User: How can a binder hold a site where hydrophobic helix side chains lie among lysine, arginines and an aspartate? My target is an XRE family transcriptional regulator from Gammaproteobacteria, and the binder is a nanobody.

Target: MHPADIKAALEKANSNQLEIARLCKVSDSCVNHIIYGRSTSRRIADVIAAKTGLPLSQLWPGRYEKTPRQAA

Starting binder: DVQLVESGGGLVQAGGSLGLSCAASGTISDDYDMGWYRQAPGKQREMVATSLSSGITIYADSAKGRFTISRDNAKNTVYLQMNSLKPEDTAVYYCNYSDVYGRDDDDDYWGQGTQVTVSS

A model of the two together, with the target as the first chain:
Amino acid sequence: MHPADIKAALEKANSNQLEIARLCKVSDSCVNHIIYGRSTSRRIADVIAAKTGLPLSQLWPGRYEKTPRQAA
Amino acid sequence: DVQLVESGGGLVQAGGSLGLSCAASGTISDDYDMGWYRQAPGKQREMVATSLSSGITIYADSAKGRFTISRDNAKNTVYLQMNSLKPEDTAVYYCNYSDVYGRDDDDDYWGQGTQVTVSS
């Protein structure tokens, strides 16, 4: 999902990046990095997913879908 | 290092209730989230409910109105009360501990999981 569309989904849910940052006790720039896929944080991503009502697989395809497993 | 001890789970008829608990021990952060995730066969693991360090609780839509997360900070323990259970709630339920100050997702800790089975 395009970062602009993720931001729009938050706005439509009466939320925004500032609220996410406050809920998660992180900086605004940290939330911005997560939205743009520049870094990963399951705890922040799950809060965004819950606020927007969208699954992680739609918001960030392929980023959060598997628990890391031992390399074969 | 954080160790998680889960308890609860089991087999229940549709419409029934179950309570889960998870106690964290070891080197506990000043600020941490604890929550519950679940994974049904062939599906991705999904958040069910989380108690954020800020004191706010977050629920997945599938859990709202039926499940209640609570937290005892003195015991570093999180509880999930599940009411009005449905067969689609059948999954392995995992406790999660996440350090707010962790450098990346590798600072997350997970329980071994407890099976919840809801018969029709």

Reply: It must cover the nonpolar surface while giving the charges partners. Numbering each chain sequentially, binder L52 and I56 in CDR2 lie against target L23. In CDR1, binder D31 and D33 form salt bridges with target K25 and R43, while framework Y37 hydrogen-bonds to target D46. All structures and binding effects here are computed estimates, plausible but unmeasured.

User: After I56→V and Y101→H, does the binder hold the target more or less avidly?

Reply: More avidly, by prediction, so this variant becomes the parent, the design that receives further mutations. The smaller V56 still rests on target L23, and CDR3 position 101 has no steady contact before or after. The contacts leave the gain unexplained.

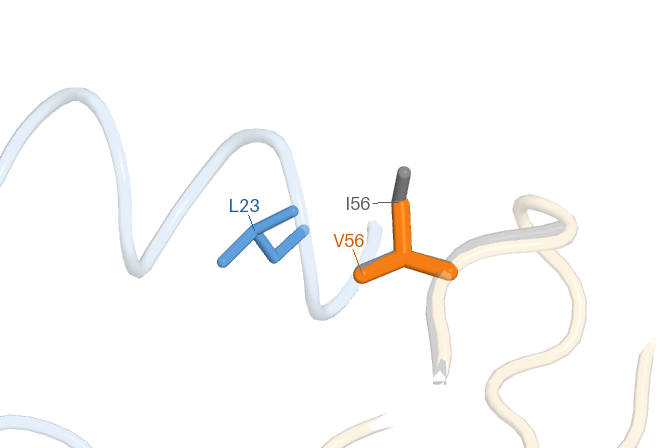
I56→V beside target L23, with the old side chain gray, the new one orange and target residues blue. Only one of the repeated predictions is pictured each time, with dashes for its possible hydrogen bonds; the text counts only contacts that most of the models share.

User: Would V100→M be preferred over the parent?

Reply: No, the parent is predicted to bind better. Its V100, in CDR3, sits against target R43, whereas the variant cannot be placed reliably. A compact side chain may fit there better than long, flexible methionine.

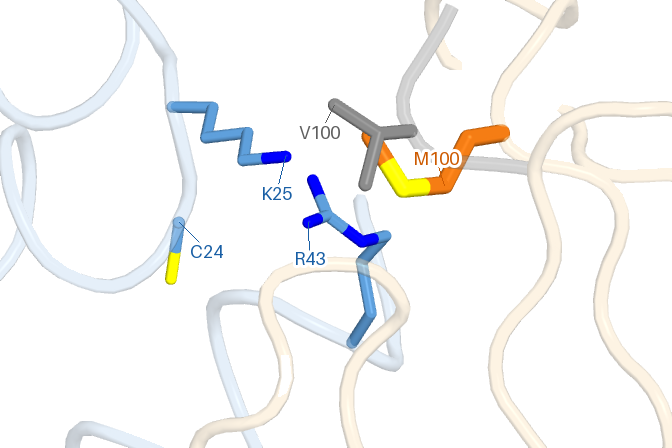
V100→M with target C24, K25 and R43.

User: What would you expect from D33→Q and L52→V?

Reply: Expect weaker binding, likely. The parent's D33 pairs with target R43, and its L52 covers target L23 and V47. The variant gives up charge and nonpolar bulk together and has no dependable pose, so neither mutation can be blamed alone.

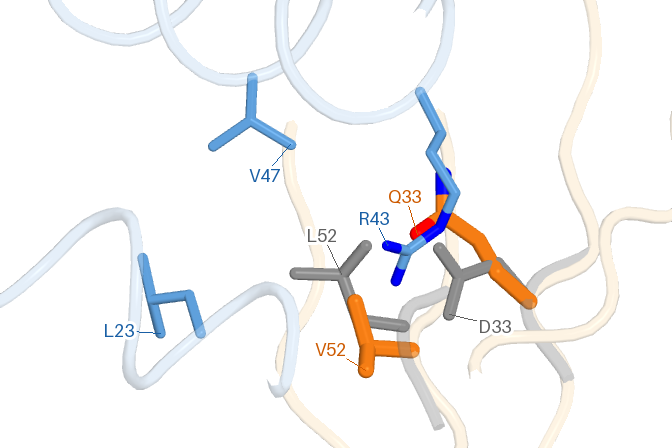
L52→V and D33→Q laid onto the parent's pose, with target L23, R43 and V47.

User: Do S54→N, H101→F and R103→D make binding more or less avid?

Reply: Far less avid, as modelled. Of these positions, only S54 has a steady contact in the parent, a hydrogen bond to the backbone of target L23. The variant's placement is uncertain, leaving open whether that bond or the CDR3 changes, including a charge reversal, matter most.

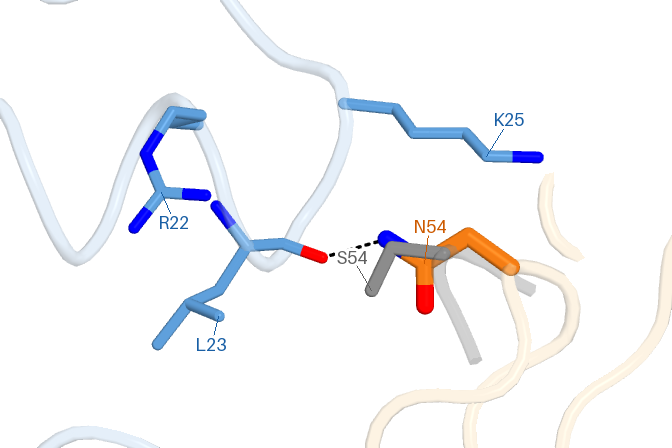
S54→N with target R22, L23 and K25.

User: Would a variant with S53→T, S98→Y, D105→S and D106→G be preferred?

Reply: No, predicted binding is about equal, and the parent stays. In a shifted pose, T53 and Y98 press on target K25 and R43, which the serines only graze. However, D105's hydrogen bond to the target R42 backbone and D106's salt bridge with target R69 disappear. Gains and losses may cancel.

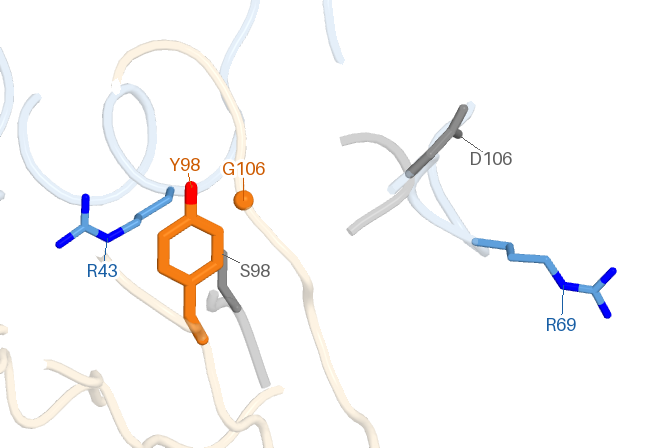
S98→Y and D106→G with target R43 and R69.

User: What should I expect from S54→G, I58→L, S98→N and D105→Y?

Reply: Expect weaker binding. L58 reaches target V47, N98 meets target R43, and Y105 lies against target R42, Y64 and K66. These and other new contacts apparently fail to repay the losses: the hydrogen bonds from S54 and D105 to the target backbone, and framework M47's contact with target D46.

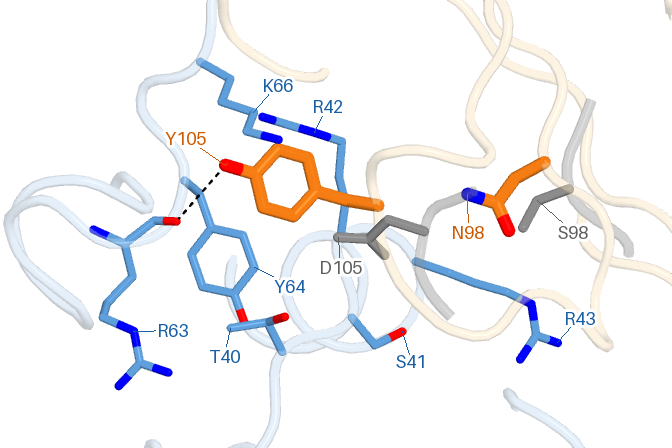
D105→Y and S98→N with target R42, R43, Y64 and K66.

User: After D33→Q, T57→S and G102→E, is binding more or less avid?

Reply: More avid in the prediction, and all three carry forward. Q33 trades the salt bridge with target R43 for packing, E102 grazes that arginine, and S57 has no steady contact. Binder V100 gains a backbone hydrogen bond to target R43, and D105 settles against target S41 and R42, although S54 loses its bond. The charge at position 33 seems dispensable here.

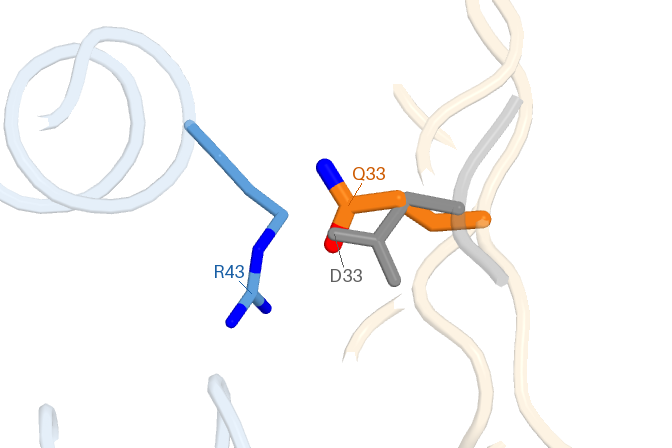
D33→Q beside target R43.

User: Is V100→Y preferable for engaging the target?

Reply: No, the computed result favors the parent. Tyrosine keeps contact with target K25 and R43 and adds target C24, but the pose moves, and the backbone bond to that arginine passes to binder H101. As with methionine, extra bulk seems unwelcome at position 100.

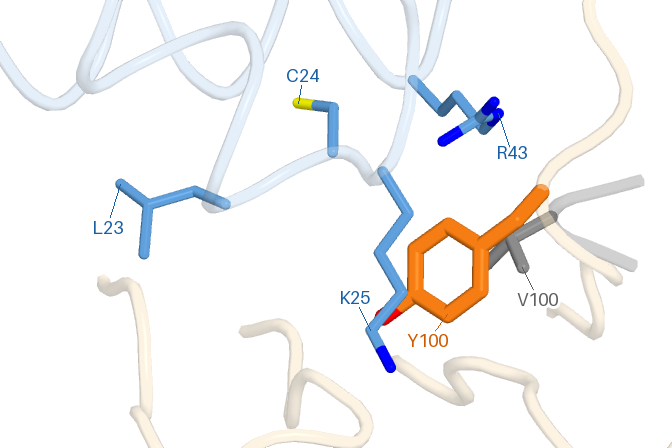
V100→Y with target L23, C24, K25 and R43.

User: What would Y59→V and D106→T do?

Reply: Expect much weaker binding. Position 59, in CDR2, loses only a glancing contact with target A50, and position 106 has no steady partner in this parent or the variant. The contacts do not explain so large a drop.

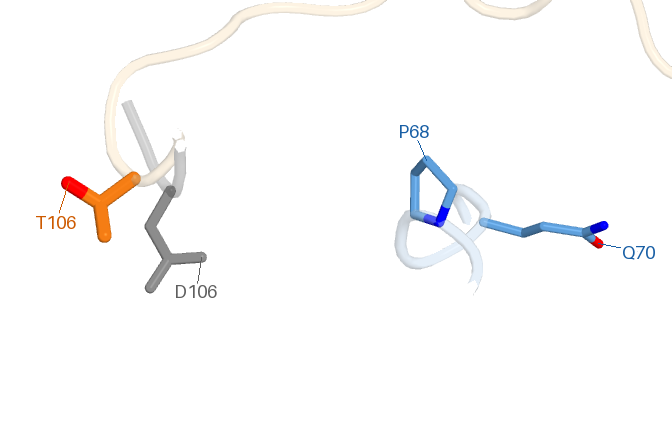
D106→T with target P68 and Q70.

User: With S98→G, D105→P and D106→T, does the binder hold more or less avidly?

Reply: Far less avidly, the prediction suggests, with no reliable pose. The parent's S98 skims target R43, while its D105 lies against target S41 and R42 and bonds to the latter's backbone. Proline's side chain cannot make that bond, and both proline and glycine could reshape CDR3.

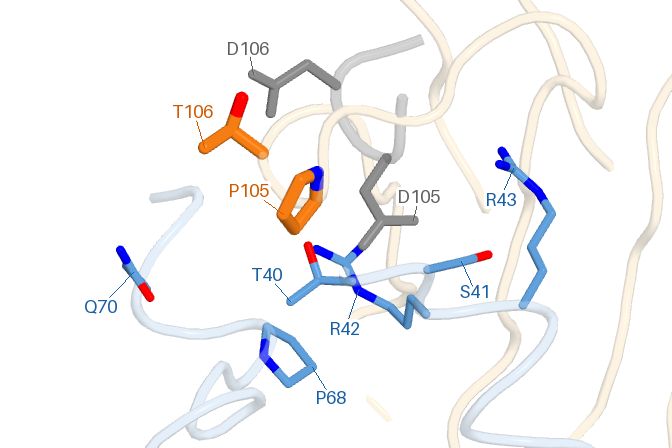
D105→P and D106→T with target S41, R42, P68 and Q70.

User: Would Y59→W with D105→R be preferred over the parent?

Reply: No, the parent is modelled as binding better. W59, like tyrosine, only brushes target A50. R105 keeps contact with target S41 but loses target R42, and binder S53 loses its hydrogen bond to target K25. A positive charge may sit poorly beside the target's arginines.

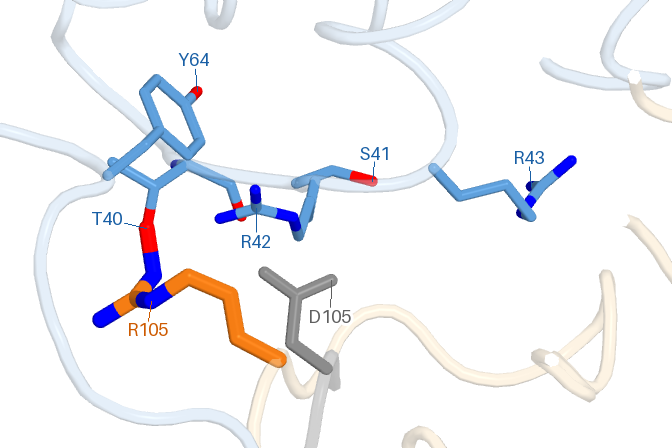
D105→R with target S41, R42 and R43.

User: What do you expect of D31→N, N96→S, D105→F and D106→G?

Reply: Expect weaker binding, likely. Neutral N31 loses the salt bridge with target K25. F105 finds a broad surface including target C30, I34 and I44, but the pose shifts, and the bonds from binder D105 and V100 to target R42 and R43 are gone. Nonpolar contact may not replace those polar links.

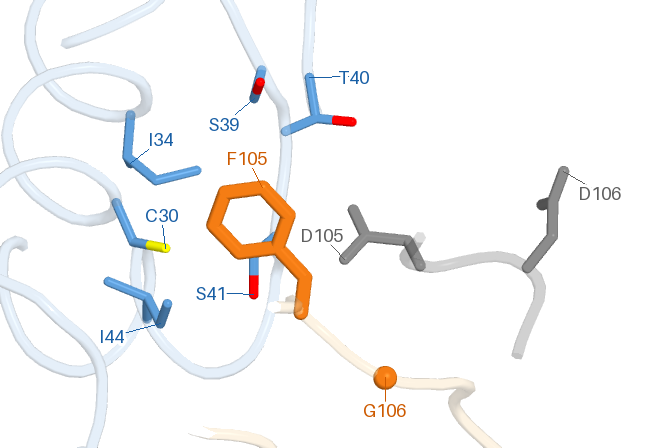
D105→F and D106→G, with the parent laid onto the new pose, near target C30, I34, S39, S41 and I44.

User: After L52→I, I58→G, R103→Q and D106→S, is binding more or less avid?

Reply: Much less avid, by prediction. In the parent, L52 covers target L23, I58 skims target A50 and K51, and R103 grazes target C30 and T40. Glycine might loosen the CDR2 strand, but without a trustworthy pose the cause stays open.

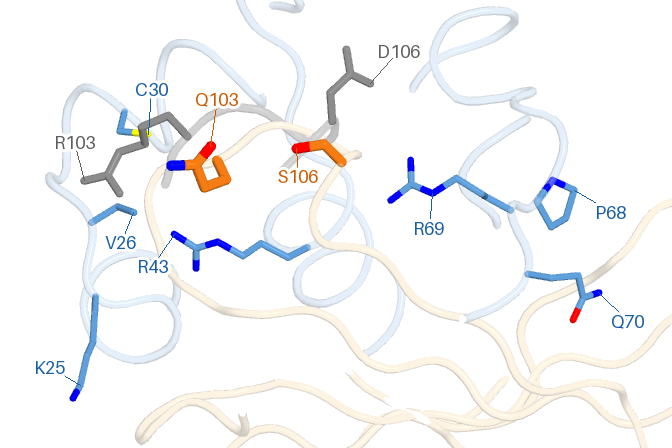
R103→Q and D106→S with target V26, C30, R43 and R69.

User: Would D31→G with D105→G be the better choice?

Reply: No, predicted binding is weaker. Neither glycine holds the target, so the salt bridge to target K25 and the contacts with target S41 and R42 vanish, along with binder S53's hydrogen bond. Removing two acids plausibly costs attraction to this basic surface.

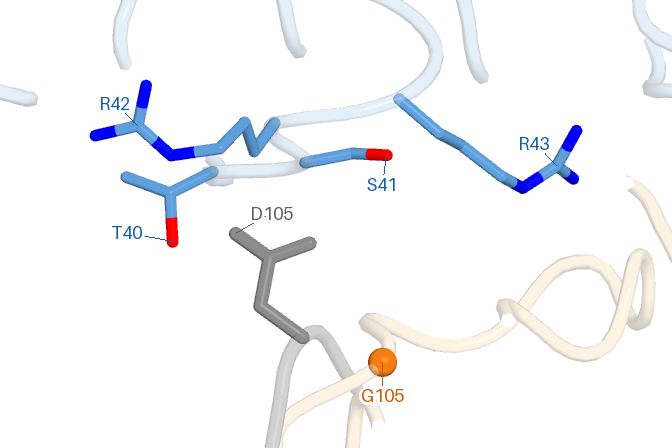
D105→G with target T40, S41, R42 and R43.

User: What would you expect from L52→V, S53→F, N96→M and D105→E?

Reply: Expect stronger binding, probably, and this becomes the parent. V52 retains target L23, F53 exchanges a hydrogen bond to target K25 for packing against both residues, and binder I58 now meets target V47. M96 and E105 touch the target only lightly, with E105 giving up aspartate's bond to the target backbone. Fuller nonpolar coverage by CDR2 may explain the gain, though no mutation is isolated.

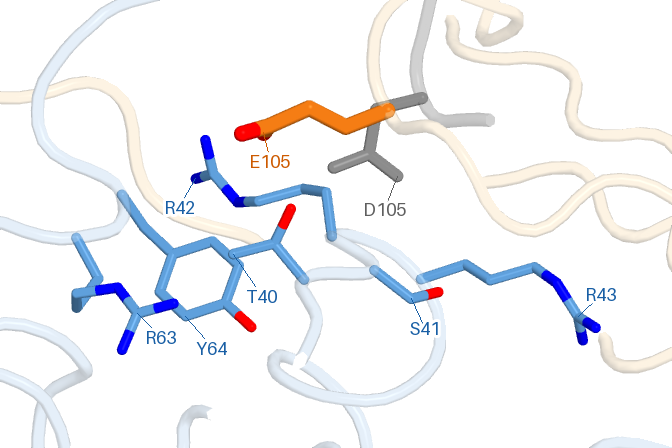
D105→E with target T40, R42 and Y64.

User: Do V52→N, S98→A, E102→A and R103→N make binding more or less avid?

Reply: Much less avid in the prediction, with no clear pose. In the parent, V52, S98 and R103 rest on target L23, R43 and V26, respectively. Polar asparagine may suit the leucine poorly, but the CDR3 mutations could also contribute.

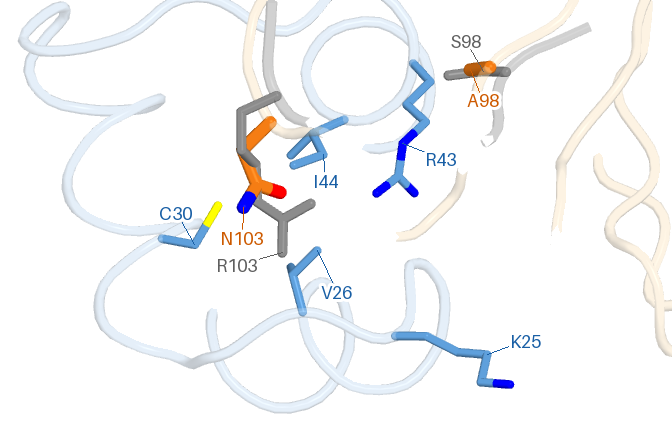
R103→N and S98→A with target V26, C30 and R43.

User: Would Y59→L alone be preferred?

Reply: No, the parent is predicted to bind far better. Y59 hardly reaches target A50, yet the variant cannot be placed with confidence, so direct contact explains little. Since the variant containing V59 also falls steeply, the aromatic ring may support the binder's own structure.

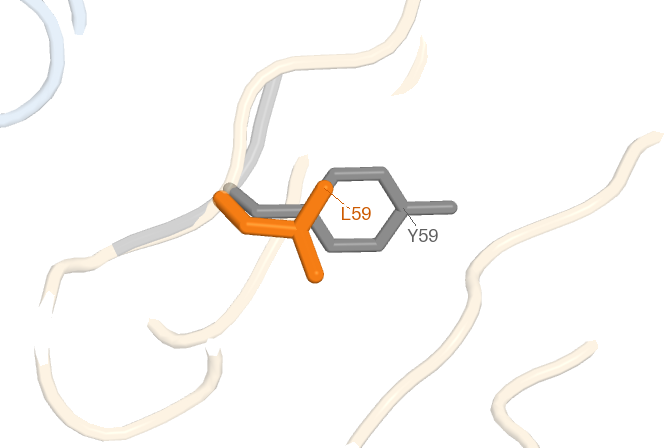
Y59→L, with no target residue close enough to draw.

User: What should I expect from V52→K, R103→H and D108→E?

Reply: Expect far weaker binding, with no dependable pose. The parent's V52 and R103 lie on target L23 and V26, and its D108, in CDR3, skims target R42 and R43. Lysine, like asparagine, may be too polar at position 52, though its effect is not isolated.

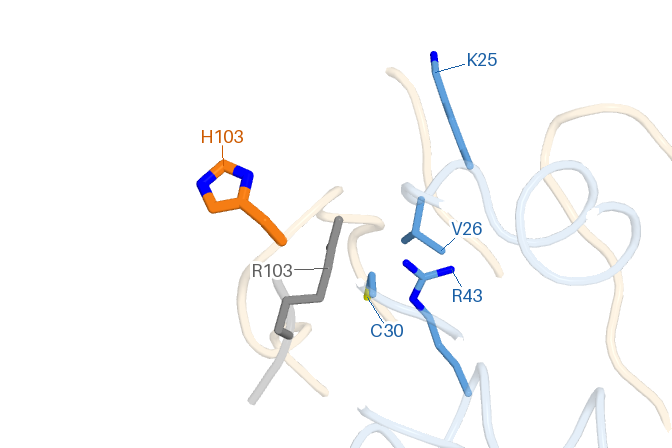
R103→H laid onto the parent's pose, with target K25, V26, C30 and R43.

User: After D99→A, does the binder hold the target more or less avidly?

Reply: More avidly, by prediction, and the mutation is kept. Position 99 only grazes target R43 either way, but its CDR3 neighbors rearrange. H101 takes over V100's backbone bond to that arginine, and E102 now rests on target V26 and hydrogen-bonds to the target S27 backbone. Binder R103 leaves target V26 and no longer crowds target R43 with a like charge. The benefit therefore looks indirect.

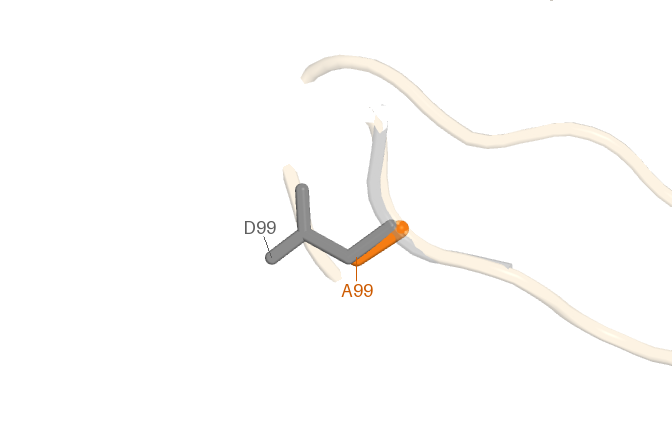
D99→A, with no target residue close enough to draw.

User: Which design is best overall, and what does this target want?

Reply: The best overall is the D99→A variant, which also inherits D33→Q, L52→V, S53→F, I56→V, T57→S, N96→M, Y101→H, G102→E and D105→E. It is predicted to bind far better than the start, with a confidently modelled interface.

Final binder: DVQLVESGGGLVQAGGSLGLSCAASGTISDDYQMGWYRQAPGKQREMVATSVFSGVSIYADSAKGRFTISRDNAKNTVYLQMNSLKPEDTAVYYCMYSAVHERDEDDDYWGQGTQVTVSS

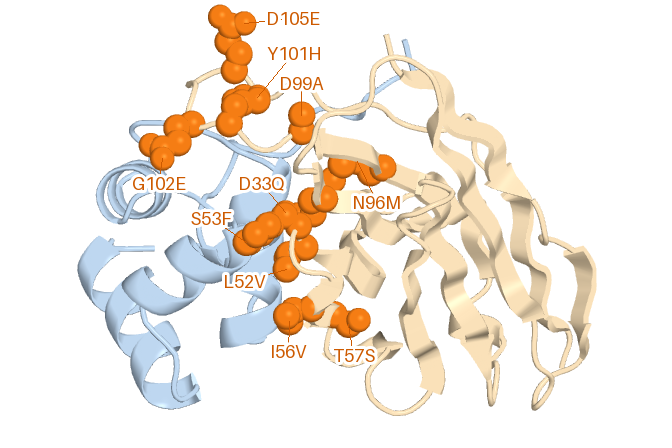
The whole final complex, with the target pale blue, the binder pale orange and side chains that differ from the start as orange spheres.

The predictions favor nonpolar side chains at binder positions 52, 53, 56 and 58 around target L23, and an acid at 31 facing target K25. Framework Y37 and M47 hold target D46, while binder Q33, S98, a compact V100 and the H101 backbone surround target R43. CDR3 acids supply hydrogen bonds: E102 to target S27, D104 to target S39, and D106 to target S41 and the target R42 backbone. Alanine is favored over aspartate at 99, and Y59 is worth keeping despite its scant contact.

The predictions disfavor bulk at 100 and aliphatic replacements at 59. Less certainly, because those mutations come in groups, they also disfavor polar residues at 52, losing the acid at 31, and aromatic, basic or proline residues at 105.